# A minibinder at the loops of a DUF2911 protein

A phenylalanine stands on a loop of the target, a bacterial DUF2911 domain-containing protein, offering its ring to a partner. The rest of the site mixes nonpolar side chains with positively charged ones.

The target sequence: MQRKAFLTLTLFALAAGAAFGQRPRVSPHETVTAMVGGKKVTIEYGRPYLKGRKAVGGQLVPFGQVWRTGADEATKLTTEADLMIGTLAVPAGSYALFTLPEEKGWTLIVNKTAKQWGAFNYDAAVDLGRTAMKITALSAPVEQFTIEVTGSAITMRWENTEASVPVKLK

The starting binder, of 72 residues: MSKARREFIDWYADIMFPLYEKKGVKFTEKDKEDIKKELYNLALKYPKIDLYELVVYMEQLMAKIVKKLKAQ

Predicted complex (target, then binder):
């Protein structure tokens, strides 16, 4: 590990309470949990705000680029059960959730490297798989990026876009 | 730009160079210096954006630079 990198991290400890081995976050971080057929499914993610900016299809979330699906660390799924997420079989375990937003629809990408910062380390060679998400336009914009997990779906909302995918036990 | 903002950019670059190198990208020391200069110029162009937006733009710029290096 580089000595210069540790000095840089020390500066952020004053501002955000960061410690060694912890990467600074620039957005709030949240964990959401649901039961799917009596088994726990947990999503951890960063929650950026719009702050009057264009997100989906703009420079914050360009179409055609793999997105960390939030802020800071890539969104992380942990499931106690084998799931079907859309058309994809997802064994019990932990995964990163990337998305590929496109104008006509989003793709959910389940990646086997569960712990990653952002998307710049994204490697398609270790994808478990991909599945389509259904896009719904929202009349009222969602200010803060929001993921909901239920017993039957994962839903993501930001600005005027909702993306969803069904979830069930495999 | 502020000292804190420059140190954040240095932190970003110093962490991401070894991550890309593990994926087979080759950076000379000149490449690293030139990349940091481009990141500083980006941040100077947008002095009022928050760190979330700055990270997004730095990631986009770095991905573009790496793509060019791999295409050569």
């Amino acid at each position: 590990m580089q000595r210069k990198a540790f000095l840089t991290l020390t500066l952020f400890a004053l501002a955000a309470g960061a410690a060694f081995g912890q990467r600074p976050r620039v957005s709030p971080h949240e964990t959401v949990t649901a039961m799917v057929g009596g088994k726990k499914v947990t999503i951890e993610y960063g929650r950026p705000y719009l702050k009057g900016r264009k997100a989906v299809g703009g420079q914050l979330v360009p179409f055609g680029q793999v997105w960390r699906t939030g802020a800071d660390e890539a969104t992380k799924l942990t499931t106690e059960a084998d799931l079907m997420i859309g058309t994809l079989a997802v064994p019990a375990g932990s995964y990163a959730l990337f998305t590929l937003p496109e104008e006509k629809g989003w793709t959910l990408i389940v990646n086997k490297t569960a712990k990653q910062w952002g998307a710049f380390n994204y490697d398609a060679a270790v994808d478990l798989g991909r599945t389509a998400m259904k896009i719904t336009a929202l009349s009222a914009p969602v200010e803060q990026f929001t993921i909901e997990v239920t017993g039957s779906a994962i839903t993501m909302r930001w600005e005027n876009t909702e993306a969803s995918v069904p979830v069930k036990l495999k | 730009m502020s000292k804190a903002r420059r140190e954040f950019i240095d932190w970003y670059a110093d962490i991401m160079f070894p991550l890309y190198e593990k994926k087979g990208v080759k950076f000379t020391e000149k490449d690293k210096e030139d990349i940091k200069k481009e990141l500083y110029n980006l941040a100077l162009k947008y002095p009022k954006i928050d760190l979330y937006e700055l990270v997004v733009y730095m990631e986009q710029l770095m991905a573009k630079i790496v793509k060019k290096l791999k295409a050569q």

That phenylalanine is F120, and the binder initially meets it with M16, L19 and Y20 from helix 1 and E59 from helix 3. Every complex described here is a computed model, and every binding outcome is a prediction rather than a measurement.

## Round 1: D50->E

The binder with D50->E is a weaker predicted hit than the starting design, which remains the running best. D50, in the binder loop before helix 3, forms salt bridges with target K51 and R53. Glutamate keeps the charge but adds a methylene, and the variant cannot be placed reliably. Where the carboxylate sits probably matters.

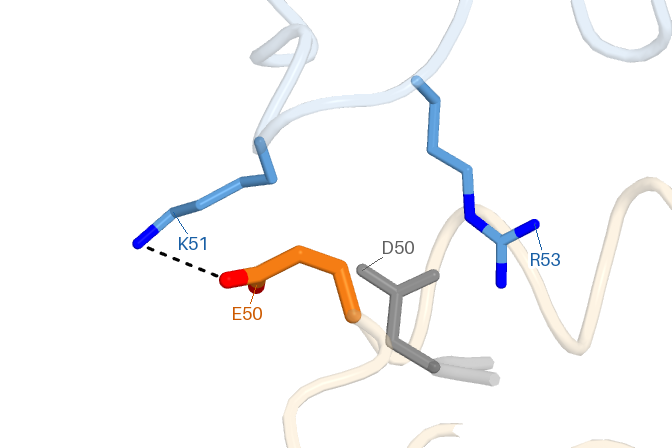
D50->E beside target K51 and R53, with the old side chain gray, the new one orange and target residues blue. The close-ups each come from a single predicted structure, whose polar contacts are dashed; the discussion ignores those that don't recur across predictions.

## Round 2: D50->E and V56->L

Upon D50->E and V56->L, the complex is predicted to form far less readily. Binder V56, on helix 3, rests against target L60. With both side chains lengthened, no dependable binding mode emerges. The setback exceeds that of D50->E alone, suggesting that leucine crowds a space suited to valine. Neither substitution is kept.

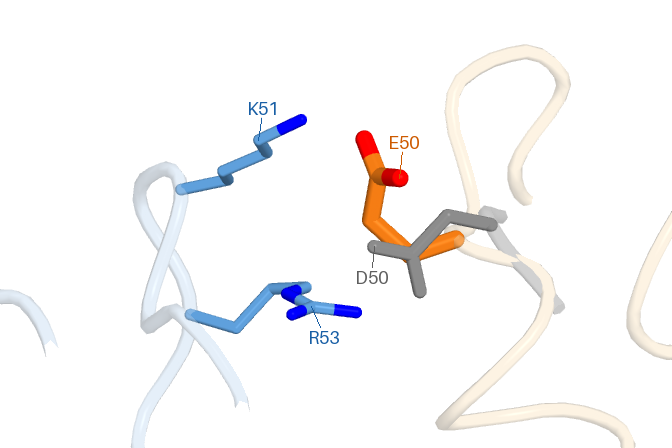
The D50->E substitution of this pair, with target K51 and R53.

## Round 3: E59->Q and Q60->A

The variant with E59->Q and Q60->A is expected to lose much of its affinity and is set aside. Binder E59 pairs with target R68 and lies against F120, while binder Q60 hydrogen-bonds to the backbone of target Q59. The substitutions remove a charge at one position and an amide at the next, leaving the binder's placement uncertain. This round cannot separate their effects.

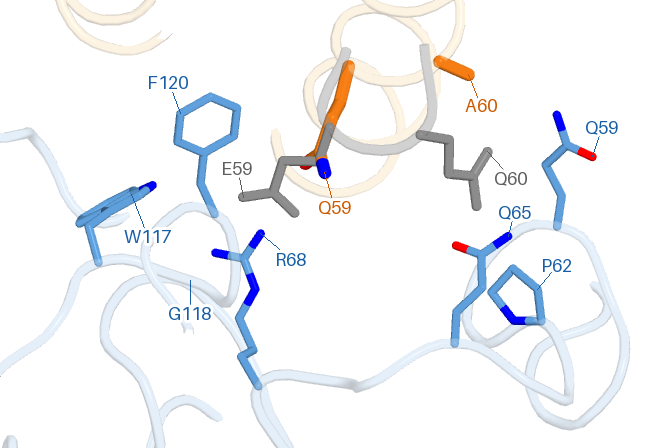
E59->Q and Q60->A among target Q59, Q65, R68 and F120.

## Round 4: A4->E

Against the running best, the A4->E variant is judged better in predicted binding, and it is carried forward. Neither alanine nor glutamate at this early position in helix 1 has a lasting contact with the target. Elsewhere, binder I15 now meets target R23, and binder K23 meets target N121. The benefit appears indirect, with no local contact to explain it.

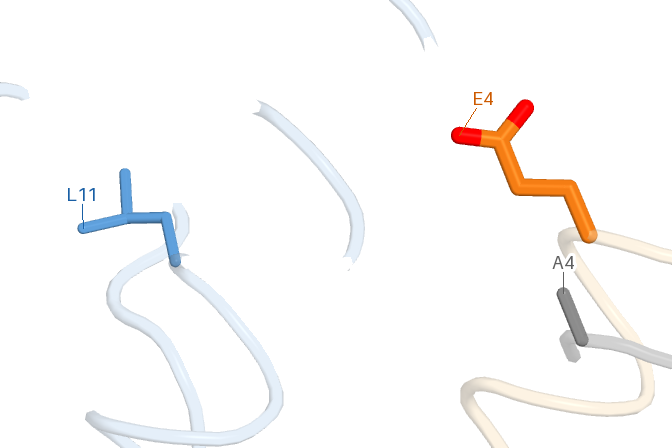
A4->E, shown with target L11.

## Round 5: Q60->T

With Q60->T, the modelled binder grips the target worse, so glutamine stays. Its hydrogen bond to the backbone of target Q59 gives way to a glancing contact with Q65. Helix 1 also trades contacts, gaining some around target F120 while binder F8 and I15 leave target V26 and R23. Threonine branches close to the backbone and may sit awkwardly in helix 3.

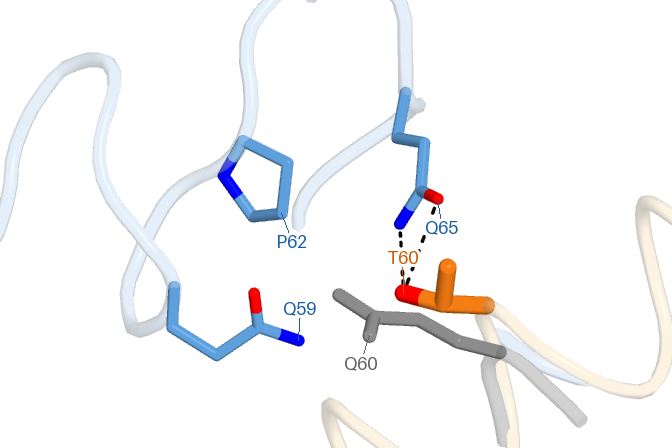
Q60->T near target Q59, P62 and Q65.

## Round 6: E59->A

The binder with E59->A is a far weaker predicted hit and is dropped. In the running best, E59 forms a salt bridge with target R68 and a hydrogen bond with target W117. A methyl group can supply neither, and no convincing complex results. Since nothing else is changed, the glutamate looks like an anchor for helix 3.

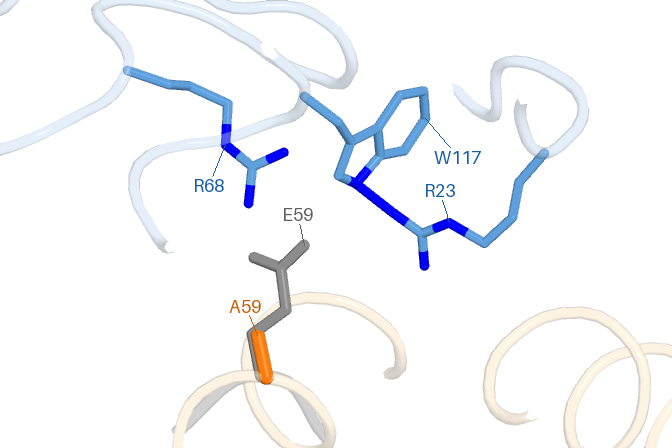
E59->A laid onto the earlier design's pose, with target R23, R68 and W117.

## Round 7: I15->N and K23->R

Upon I15->N and K23->R, both in helix 1, the complex is predicted to form about as readily. Asparagine gives up the isoleucine's contact with target R23, and binder Y52 leaves target V26. Where lysine only rested on target N121, arginine hydrogen-bonds to the backbones of N121 and Y122 and forms a salt bridge with D123. Gains and losses may cancel, and the running best stands.

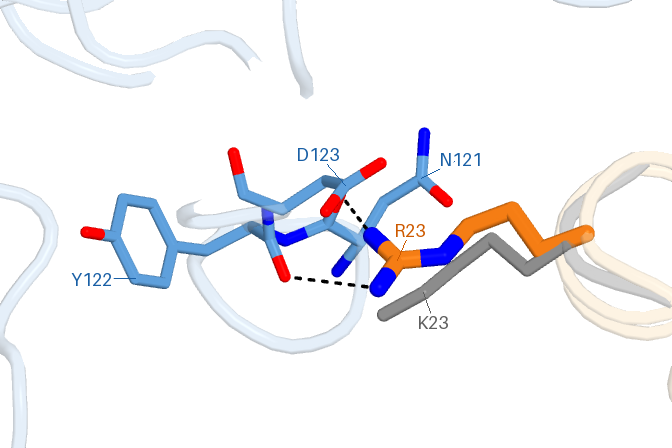
K23->R with target N121, Y122 and D123, the old binder laid onto the new pose.

## Round 8: L19->R and Y52->M

The variant with L19->R and Y52->M is expected to lose affinity heavily. Binder Y52, on helix 3, nestles among target V26, P48, L60, A71 and W158, of which methionine retains only V26 and P48. Binder R19 still meets target F120 but brings its positive charge near target R23, and the binder shifts. Both an underfilled pocket and repulsion may contribute, and the pair is discarded.

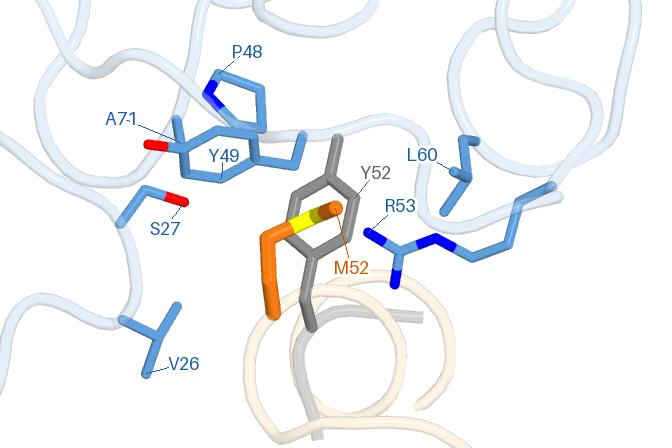
Y52->M among target residues including V26, P48, L60 and A71.

## Round 9: I15->L and L19->A

The variant with I15->L and L19->A is judged better in computed binding and becomes the running best. Binder position 15 exchanges target R23 for the rings of W117 and F120, while the smaller A19 still touches F120. Binder Y12 joins them on F120, binder F8 reaches target P24, and binder K23 hydrogen-bonds to the backbone of target Y122. Together the substitutions seem to seat helix 1 more snugly along the aromatic loop.

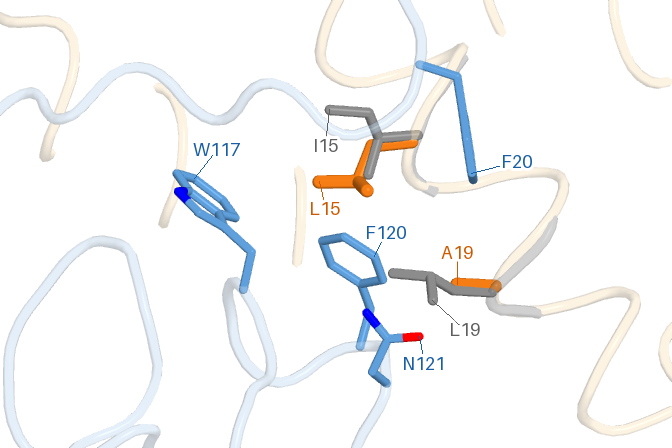
I15->L and L19->A with target F20, W117, F120 and N121, the old binder laid onto the new pose.

## Round 10: D14->A and D50->S

With D14->A and D50->S, the binder is predicted to grip far worse, and both aspartates are retained. Position 14 on helix 1 has no stable partner in either form. Serine at binder position 50 merely grazes target K51, forfeiting the salt bridges to K51 and R53. The binder moves, and its W11 and L15 leave target W117. The lost bridges are the likelier cause, though D50->S is not tested alone.

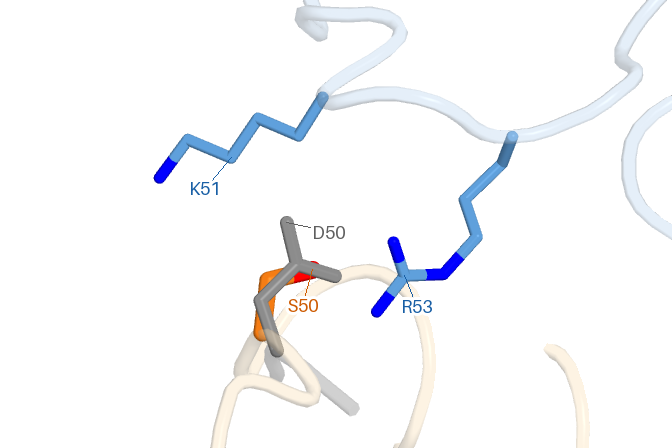
D50->S beside target K51 and R53.

## Round 11: Y52->F

The binder with Y52->F is predicted to be a hit comparable to the running best, which keeps its tyrosine. Phenylalanine contacts the same target residues, P48, L60, A71 and W158, although binder E59 loses a hydrogen bond to the backbone of target A119. The ring apparently does most of the work here, and the hydroxyl little.

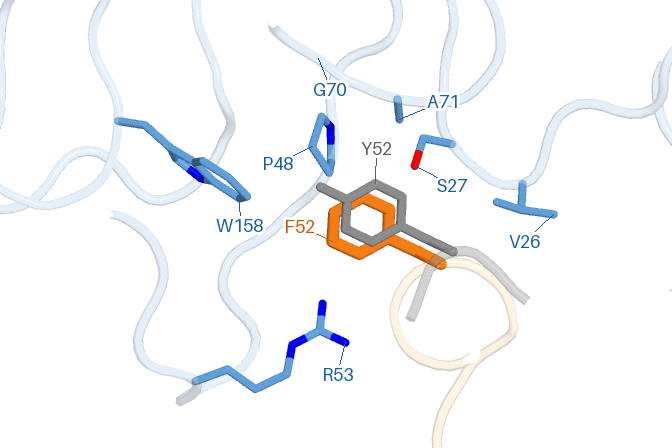
Y52->F among target residues including P48, A71 and W158.

## Round 12: A19->W and E59->W

Upon A19->W and E59->W, the modelled complex forms far less readily, and neither substitution survives. Both original binder residues touch target F120, and E59 also engages target R68 and the backbone of A119. The variant finds no trustworthy orientation. Tryptophan cannot replace the salt bridge, and two indole rings may overcrowd this loop.

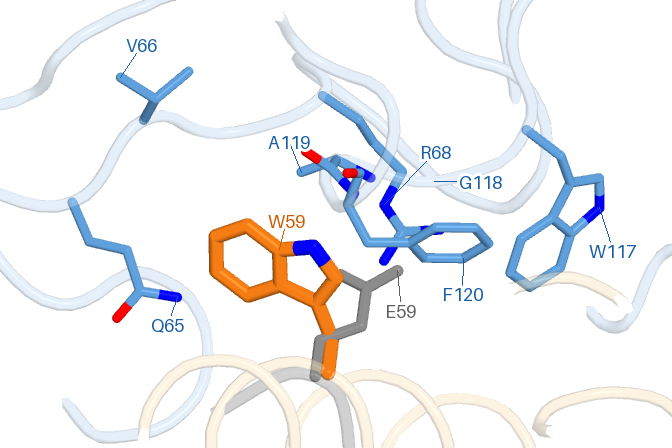
E59->W laid onto the earlier design's pose, near target R68, W117, A119 and F120.

## Round 13: E59->M

The E59->M variant is expected to suffer a large loss of affinity, so glutamate remains. Methionine has similar reach and could in principle lie against target F120, but it offers no carboxylate to R68 or the A119 backbone. The binder's position is again unresolved. Taken with the alanine result, this suggests that filling the space cannot make up for the charge.

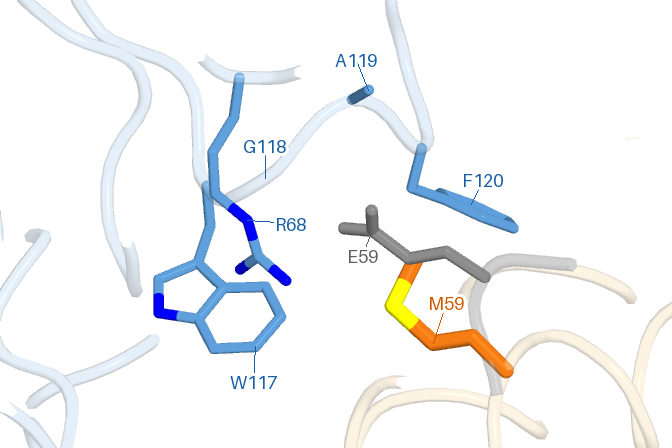
E59->M near target R68, W117, A119 and F120.

## Round 14: V55->S and Y57->R

Compared with the running best, the variant with V55->S and Y57->R is judged better in predicted binding, and both helix 3 substitutions are adopted. Serine keeps the valine's contact with target W117. Arginine lies along target Q59 as tyrosine did and adds a hydrogen bond to it, as suits a long, flexible donor. Binder E59 also gains packing against target A119 and a bond to the F120 backbone. Neither substitution can be credited alone.

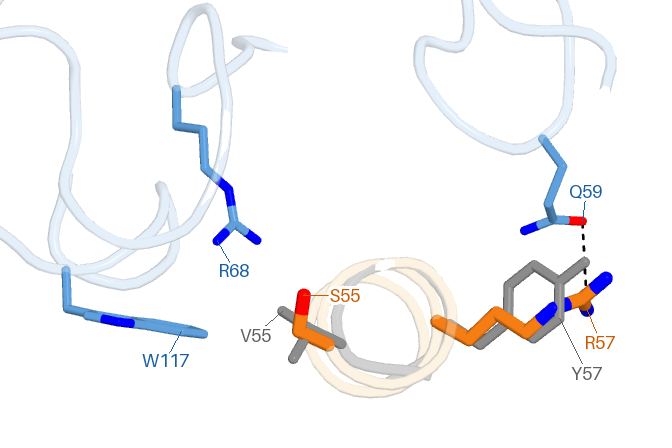
V55->S and Y57->R with target Q59, R68 and W117.

## Round 15: L15->V

With L15->V, the binder's computed grip is about the same, and leucine stays. Binder L15 lies against target W117 and F120, whereas the shorter valine only brushes F120. The lost packing has no evident cost, perhaps because neighbours on helix 1 still cover these rings.

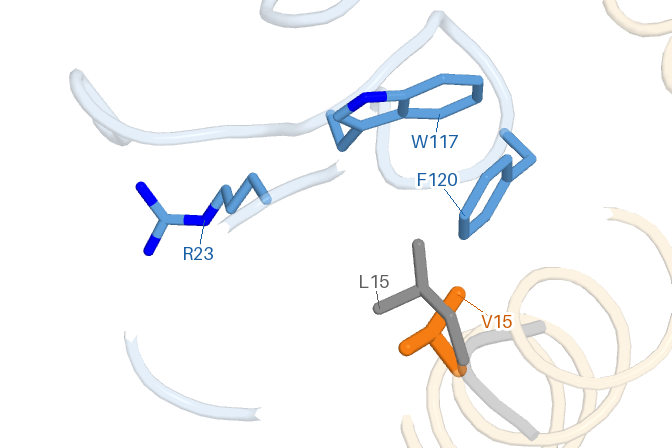
L15->V beside target R23, W117 and F120.

## Round 16: Y12->W and K23->F

The binder with Y12->W and K23->F is a weaker predicted hit and is not taken further. Tryptophan loses the tyrosine's hold on target F120. Phenylalanine rests on target N121 and D123 but cannot donate the lysine's hydrogen bonds to the F120 and Y122 backbones. Binder E59 also loses its backbone bonds to this loop. Either substitution, or both, may loosen the fit.

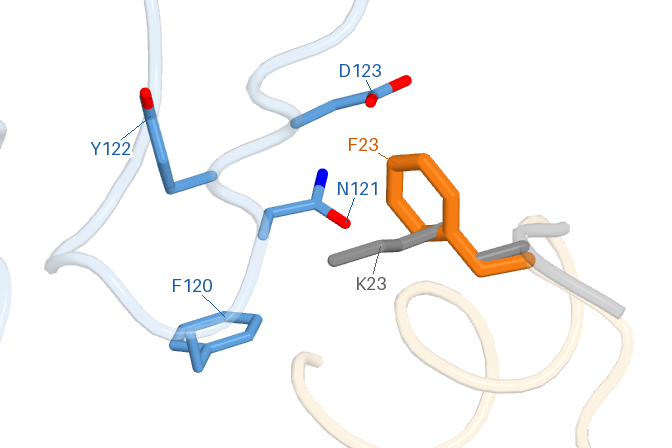
K23->F with target F120, N121, Y122 and D123.

## Round 17: Q60->A

Upon Q60->A, the complex is expected to form about as readily, and the running best is unchanged. Alanine surrenders the hydrogen bonds to target Q59 and only skims Q65. Some packing is lost elsewhere, but binder Y52 gains hydrogen bonds to target W67 and the L60 backbone, and binder S55 to target R68, which may compensate. This tolerance points to E59->Q as the main liability in round 3, although the background differs.

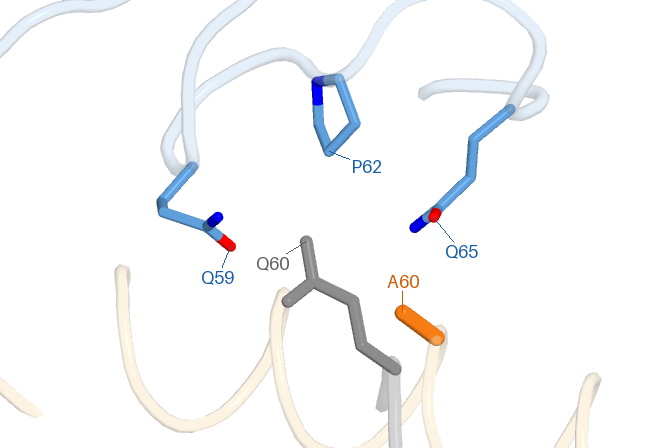
Q60->A near target Q59, P62 and Q65.

## Round 18: F8->M

The F8->M variant is predicted to gain affinity and becomes the running best. On helix 1, F8 contacts target P24, V26 and W117, while methionine scarcely reaches V26. Binder Y12 gains a hydrogen bond to target W117 and binder Y52 regains target V26, though binder E59 loses the contacts added in round 14. Removing the ring may let its neighbours settle, but the contacts do not clearly explain the gain.

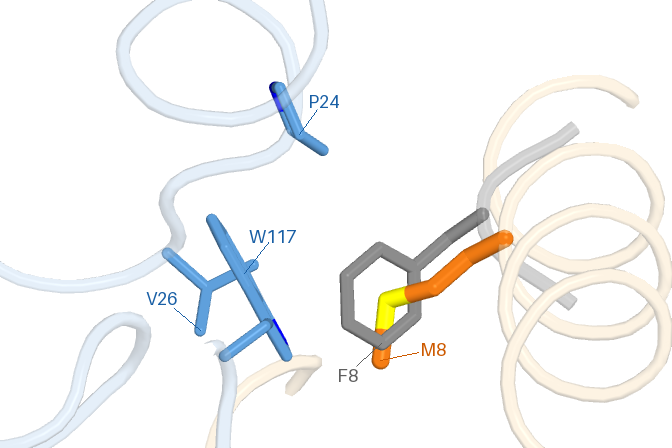
F8->M with target P24, V26 and W117.

## What the target asks of a binder

The best design overall comes from round 18 and carries A4->E, F8->M, I15->L, L19->A, V55->S and Y57->R. Its predicted binding is far better than that of the start, and its interface is modelled with confidence.

Its sequence: MSKERREMIDWYADLMFPAYEKKGVKFTEKDKEDIKKELYNLALKYPKIDLYELSVRMEQLMAKIVKKLKAQ

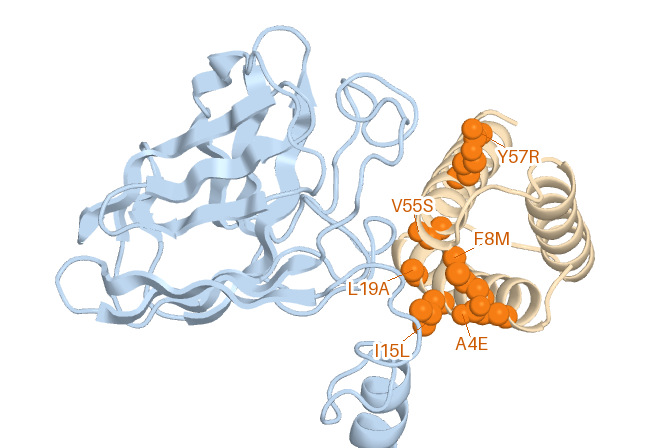
The whole final complex, with the target pale blue, the binder pale orange and side chains that differ from the start as orange spheres.

The predictions favor two acidic anchors with an aromatic ring between them. Binder position 50 calls for aspartate facing target K51 and R53, supported by binder E53, and position 59 for glutamate facing target R68. At binder position 52, tyrosine or phenylalanine suits the pocket lined by target P48, L60, A71 and W158. Nearby, the favored helix 3 has valine at 56 against target L60, and serine at 55 together with arginine at 57, which bonds to target Q59.

Helix 1 fares best when Y12, L15, M16, A19 and Y20 gather around target F120, with a donor such as lysine at binder position 23 reaching the loop's backbone. Glutamate at binder position 4 and methionine at 8 are also favored, despite little or no direct contact.

The models argue against neutralizing either anchor, lengthening D50 or placing threonine at binder position 60, where alanine is tolerated. On the less direct evidence of paired substitutions, they also discourage removing the binder's ring at 52, placing positive charge at 19 and adding nonpolar bulk around target F120 or L60.